The target is a 3'-5' exonuclease from a Chloroflexota bacterium.

Target sequence: MDFVAIDVETANSARASICQIGVARYTGGVLTDEWVSYIDPEGEFGVWQVQIHGIQASTVEGSPTYSDVVDELYAFLDDSIVVSHSPFDQQAITKSAVRYGVRPPRAQWVDSIVVAKRTWPEHANRGYKLDQMCDQLDYEFEHHDALEDAKAAGHVAISAVKYSGNSLSKWIGGSWA

Starting minibinder sequence: MAKPKGIRTNAQLRRLDREMRRDLRGVGVDADSYSDADVVFLVVDYLPPAVVRAYFELAERLAA

Folding the sequences together gives this model.
């Protein structure tokens, strides 16, 4: 299993308001590289978002913008299967690329919520949120930032591959059908 | 035991989260599969602007 897991945090209700990115590379099902950065969203921080993740304007003071990190970020994402736990991470990355006038990454995206629903449909009443999946998989999830959330999403994908015998490539593009 | 970011320890904000998810389910959105951070995107996308504004204004007061 070769893939990259990603999680982003956003500063407000706009998709292109990324304030933290975490990525983890898996080679042969094993974590082999990681990167995390605060991102200056160049915009306002919403109270709801700050209450959820604790990142505020003072946290990102002096941090790079999205365009400043494209070379390093896309070294992870380009020509990779990229796993995130919802469709909104892909939307945030795509909209940020548009906002800053850069190309989107050359990534094939997998939504691990969809993967979980297809792999364990009988557990719908237990829930498919990342923390609920971690509890179901006995994955210890003690600290939260974008990198730890990315690794948790990666664990969901690895567990689903092992349980189902499917490859990640079967879930590219993701659908509920 | 994993903990979601931020909102878990404020009972009034947790109530607000449940109300937003209820309204989203009322318009056919599968809100319960998404994190607290992602629910805000669904709220902005699917709920009337006046309702969205009321939720965000209430969240601001509760966090103060």
């Amino acid at each position: 299993m070769d893939f990259v897991a990603i999680d982003v945090e956003t500063a407000n209700s706009a998709r292109a308001s990324i304030c933290q990115i975490g990525v983890a590379r898996y080679t042969g099902g094993v974590l082999t590289d990681e990167w995390v950065s605060y991102i200056d969203p160049e915009g306002e921080f919403g109270v709801w978002q700050v209450q959820i993740h604790g990142i505020q304007a003072s946290t990102v003071e002096g941090s790079p913008t999205y365009s400043d990190v494209v070379d390093e970020l896309y070294a992870f994402l380009d020509d990779s299967i990229v796993v995130s736990h919802s469709p909104f991470d892909q939307q945030a990355i795509t909209k940020s690329a548009v906002r800053y006038g850069v190309r989107p990454p050359r990534a094939q995206w997998v939504d691990s919520i969809v993967v979980a629903k297809r792999t364990w449909p009988e557990h719908a009443n237990r829930g498919y949120k990342l923390d609920q999946m971690c509890d179901q998989l006995d994955y210890e999830f003690e600290h939260h930032d974008a990198l730890e959330d990315a690794k948790a999403a990666g664990h969901v994908a690895i567990s689903a591959v092992k349980y189902s015998g499917n490859s990640l490539s079967k879930w590219i593009g993701g659908s509920w059908a | 035991m994993a903990k979601p970011k931020g909102i878990r320890t404020n009972a009034q904000l947790r109530r607000l989260d449940r109300e937003m998810r209820r309204d989203l389910r009322g318009v056919g959105v599968d809100a319960d599969s998404y994190s607290d951070a992602d629910v805000v995107f669904l709220v902005v996308d699917y709920l009337p602007p006046a309702v969205v504004r009321a939720y965000f204004e209430l969240a601001e007061r509760l966090a103060a």

All structures here are computational predictions, and each effect is calculated from the modelled interface rather than measured.

Round 1 makes T9->K in a binder loop, where T9 has no steady contact with the target. The mutation is predicted to be harmless but no help, and the starting design remains the parent. K9 finds no partner either, which likely explains the indifference, although binder V40 now touches target S13 and binder A63 reaches target V47.

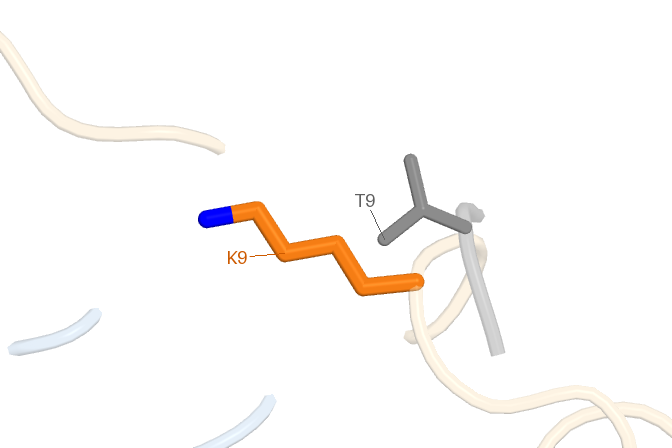
T9->K, with the old side chain gray and the new one orange; target residues, blue in close-ups, are too distant to appear here. Throughout, dashed lines are the polar contacts of just the one model drawn; some don't hold up in repeat predictions, and the text doesn't count them.

Round 2 tries F41->P in binder helix 2, where the phenyl ring lies against target T10, S13, R15 and F88. This is predicted to destabilize the complex severely, so F41 stays. The variant cannot be placed on the target with confidence. Proline removes a broad aromatic surface and also lacks the backbone NH that a helix needs for hydrogen bonding, and either could be responsible.

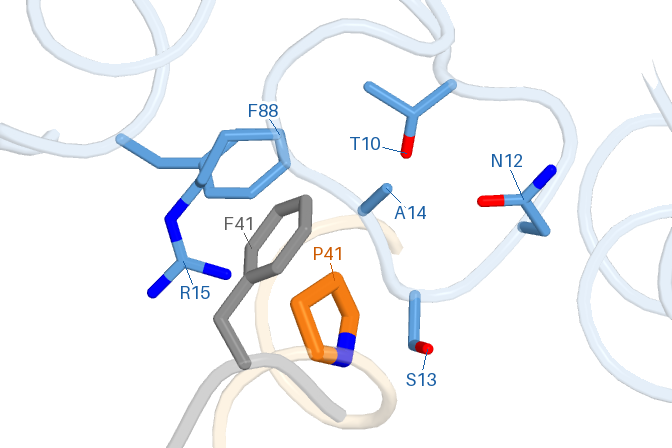
F41->P among target T10, N12, S13, A14, R15 and F88.

Round 3 combines I7->F + D17->S. Binder I7, in a loop, and D17, in helix 1, both rest on target W48. The pair is predicted to stabilize the complex and becomes the new parent. S17 still touches W48, F7 has no steady contact in this model, and binder A63 picks up target V47. A small neutral side chain may suit the indole's surroundings better than a carboxylate, which is costly to strip of water, but the two mutations cannot be credited separately.

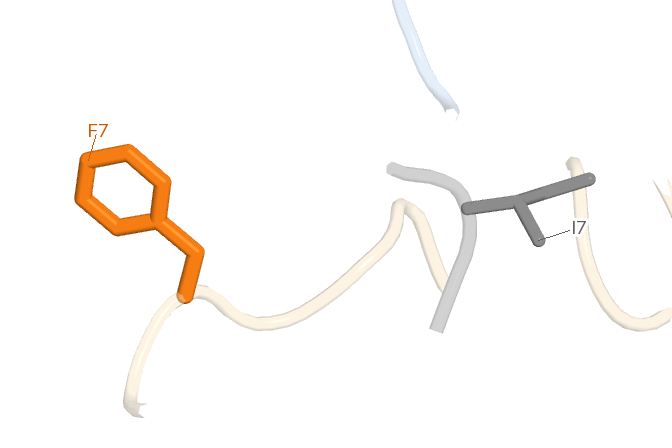
I7->F, with the old binder laid onto the new pose and no target residue near enough to draw.

In round 4 the mutations are S17->V + V44->S. Binder S17 contacts target W48, while V44 in binder helix 2 only grazes target S13. The result is computed to be strongly unfavorable and is dropped. Both new residues keep those contacts, yet binder D36 loses its backbone hydrogen bond to W48, and binder E60 and A63 separate from target V47 and Q51, respectively. The damage may be indirect, perhaps through altered packing of the binder's helices.

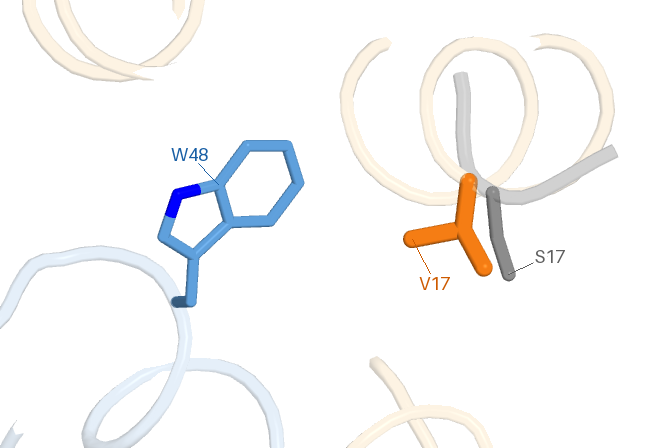
S17->V beside target W48.

Round 5 introduces D45->P in binder helix 2, where the aspartate forms a salt bridge with target R15. It is predicted to be very harmful, and the parent is kept. P45 has no steady partner and the pose shifts, taking binder D36 and A37 off target I52 and binder A63 off target V47. Loss of the charge pair and distortion of the helix by proline are both plausible causes.

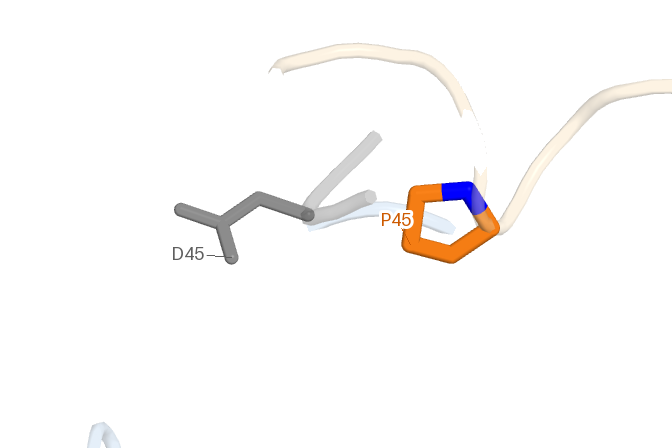
D45->P, with the old binder superimposed on the new pose and no target residue in drawing range.

Round 6 changes binder helix 3 with E60->Y + A63->E. Both original residues touch target V47, and A63 also meets target Q51. Together the mutations are computed to be unfavorable, so neither is retained. Y60 and E63 stay against V47, but the Q51 contact is gone. A long, charged glutamate may fit that spot less well than alanine, though the tyrosine could share the blame.

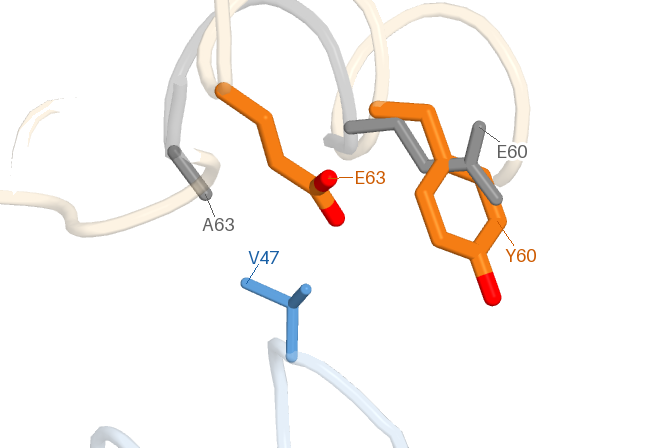
E60->Y + A63->E around target V47, with the old binder laid onto the new pose.

Round 7 pairs S17->A + L42->V. Binder S17 sits against target W48, and L42, in binder helix 2, against target F88. The combination is predicted to destabilize the complex and is set aside. Each new residue keeps the same partner and binder S33 gains target I113, but binder Y34 leaves target S86 and binder D36 leaves target I52. Valine is shorter than leucine and less suited to a helix, so it may loosen this face, although its effect is not isolated.

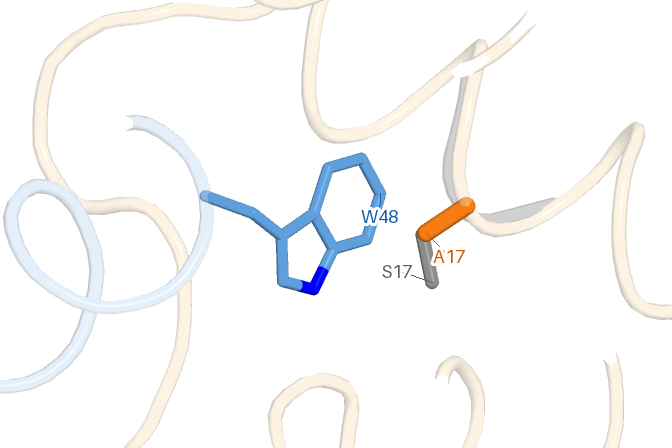
S17->A next to target W48.

Round 8 tests S17->M alone, again replacing the binder serine that touches target W48. The mutation is computed to be neutral, and S17 remains in the parent. M17 lies on W48 and binder F56 joins it there, while the backbone hydrogen bond from binder D36 to W48 and the contact of binder A63 with target V47 disappear. These changes may cancel, and position 17 evidently has room for a longer, flexible side chain.

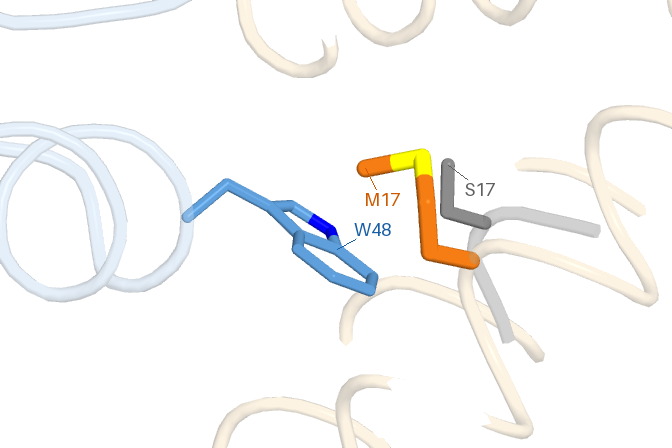
S17->M alongside target W48.

Round 9 brings L42->E + F56->S. Binder L42 leans on target F88, and F56, in binder helix 3, touches target S13 in the parent. A large destabilization is predicted, and the pair is discarded. No reliable pose emerges from which to read new contacts. A charge is probably a poor match for the F88 ring, and losing the F56 ring may also weaken the binder's own core.

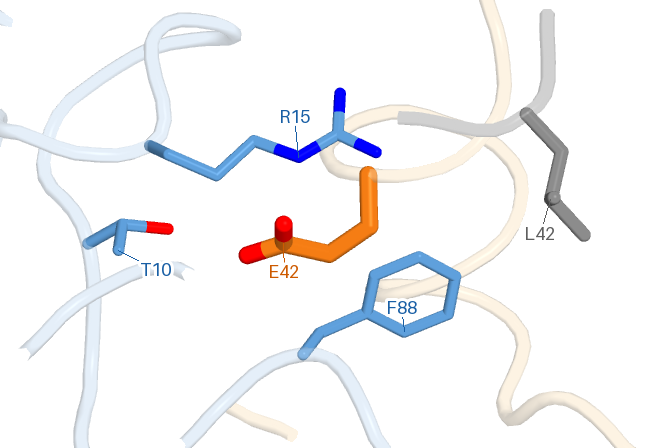
L42->E near target T10, R15 and F88, with the variant laid onto the parent's pose.

Round 10 makes S17->F + A59->V, in binder helices 1 and 3, where both original residues contact target W48. This is predicted to be harmful, and the parent stands. Both replacements keep W48, with F17 adding target I52 and V59 adding target V47, and binder F56 also reaches W48. However, binder L13 loses W48, binder D36 loses its backbone hydrogen bond to it, and binder A63 loses V47. The combined bulk may crowd the tryptophan, trading well-placed contacts for poorer ones.

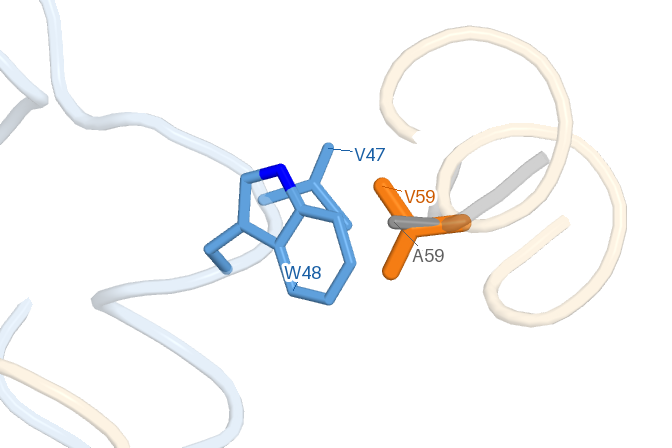
A59->V with target V47 and W48.

In round 11, V40->A shortens a side chain in binder helix 2 that presses on target W48. The mutation is predicted to be helpful and is carried forward in the new parent. A40 only brushes target S13, W48 and Q49. Binder F56 now meets W48, while binder L13 loses W48 and binder A63 loses target V47. The smaller residue may let the surfaces settle together more comfortably. The F56 contact alone is unlikely to explain the gain, since it also appears in rounds 8 and 10.

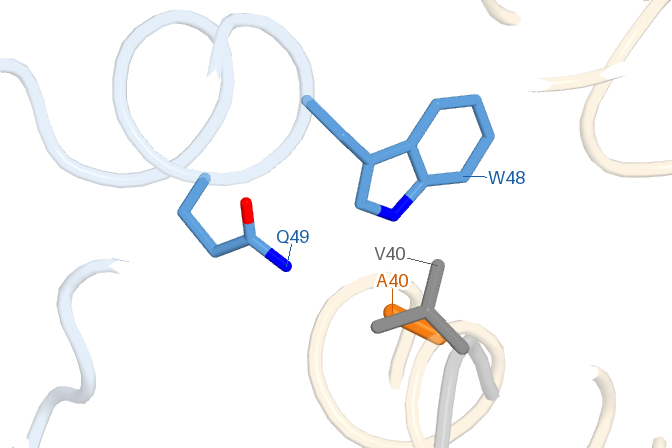
V40->A near target W48 and Q49.

Round 12 returns to the binder loop with T9->S, where the threonine still has no steady partner. This is predicted to neither stabilize nor destabilize the complex, and T9 is kept. S9 likewise stays clear of the target, the likely reason. Binder K5 adds a salt bridge with target D7 and packing against target E9, without apparent benefit.

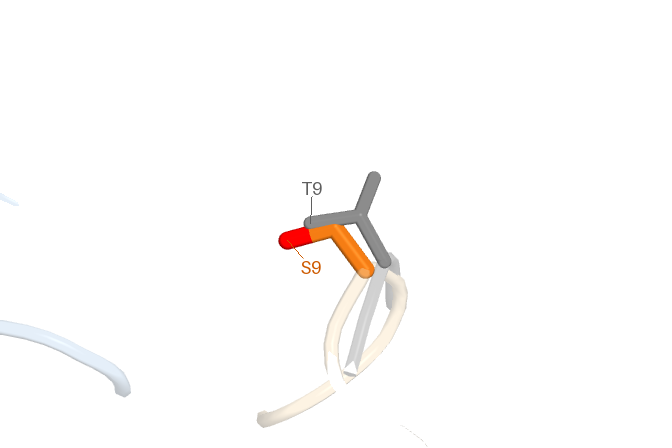
T9->S, with no target residue close enough to show.

Round 13 applies A40->V + F41->M to binder helix 2. A40 lightly touches target S13, W48 and Q49, and F41 lies against target T10, S13, R15 and F88. The pair is computed to be highly unfavorable and is not adopted. V40 returns to W48, and M41 keeps T10, R15 and F88 but loses S13. Undoing round 11 probably accounts for part of the loss, and its size suggests that flexible methionine is also a poor substitute for the flat ring.

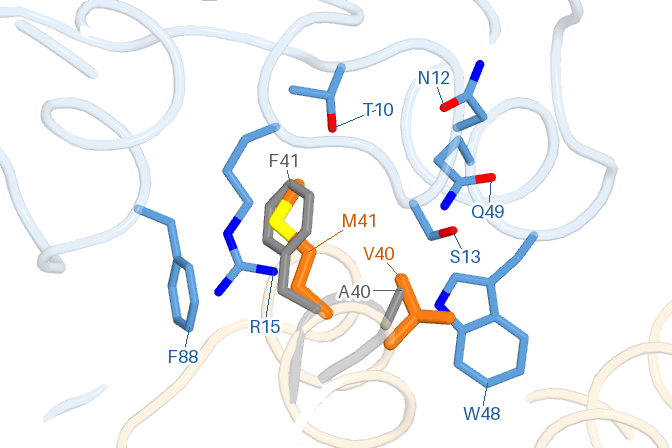
A40->V + F41->M amid target T10, N12, S13, R15, W48, Q49 and F88.

Round 14 places L58->E in binder helix 3, at a position without steady target contact. It is predicted to be harmless, with no gain, so the parent is unchanged. E58 makes no steady contact either. The salt bridge between binder D30 and target K117 disappears, which suggests that this pair contributes little.

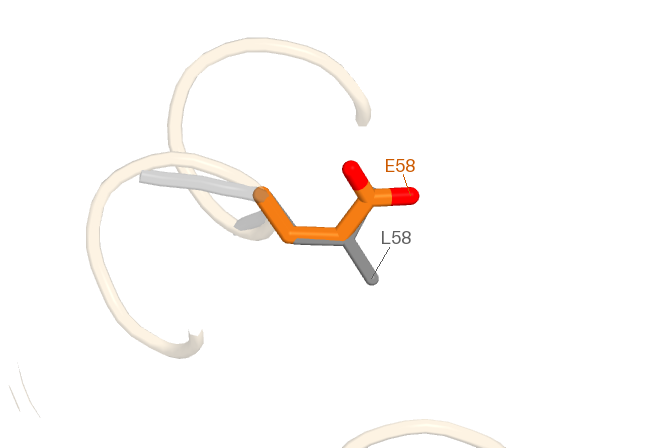
L58->E, with no target residue within drawing distance.

Round 15 reverses a charge in binder helix 1 with R15->E; this binder arginine has no steady contact with the target. The computed effect is neither favorable nor unfavorable, and the mutation is not kept. E15 also stays off the interface, probably why its charge matters little. Binder K5 again gains a salt bridge with target D7, to no clear advantage.

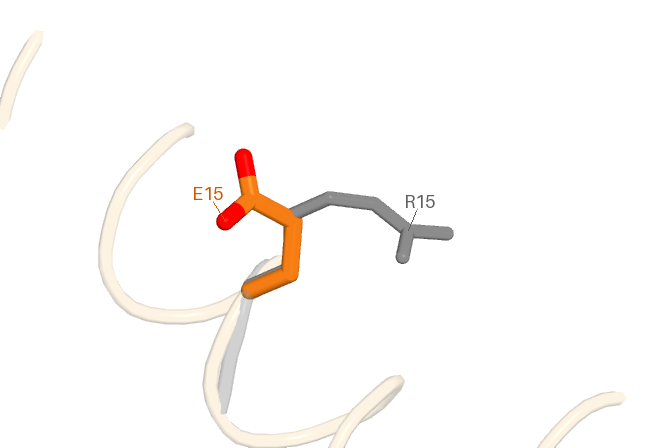
Binder R15->E, with no target residue near enough to appear.

The best design overall is the parent from round 11, carrying I7->F + D17->S + V40->A. It is computed to be far more favorable than the start, and its interface is predicted with confidence.

Final sequence: MAKPKGFRTNAQLRRLSREMRRDLRGVGVDADSYSDADVAFLVVDYLPPAVVRAYFELAERLAA

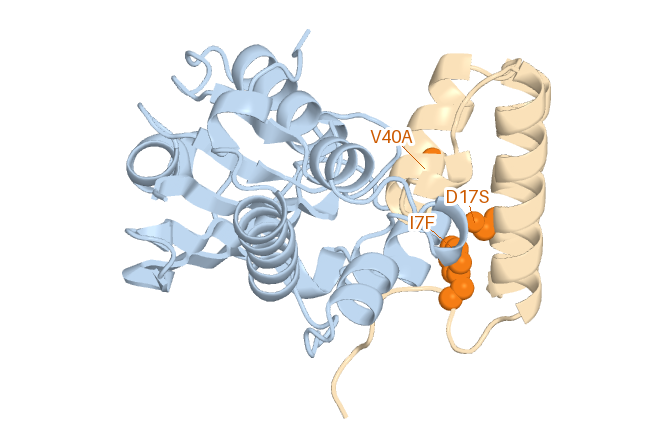
The whole final complex, with the target pale blue, the binder pale orange and the side chains changed by I7->F + D17->S + V40->A as orange spheres.

The predictions favor a binder that covers two aromatic residues of the target, W48 and F88. In the final model, W48 is surrounded by binder F7, L16, S17, M20, F56 and A59 and has a backbone hydrogen bond with binder D36. F7, which shows no steady contact when introduced, here also touches target Q51 and I52, and binder G6 pairs with the I52 backbone. This mostly hydrophobic enclosure appears to work best with a small alanine at binder position 40 and an uncharged residue at 17, where serine and methionine fare alike.

On the F88 side, binder Y34, D38, F41 and L42 provide the packing, with D38 hydrogen bonding to target S86. The models favor keeping an aromatic ring at 41, leucine at 42 and an acidic residue at 45 opposite target R15, though this evidence comes from prolines and paired mutations. Binder K5 forms salt bridges with target E9 and D149, but its importance is untested.

The predictions argue against proline in binder helix 2 and, less certainly, against a charge facing target F88 or added bulk at several positions around target W48 at once. The mutations tried away from the interface, at binder positions 9, 15 and 58, bring no predicted gain.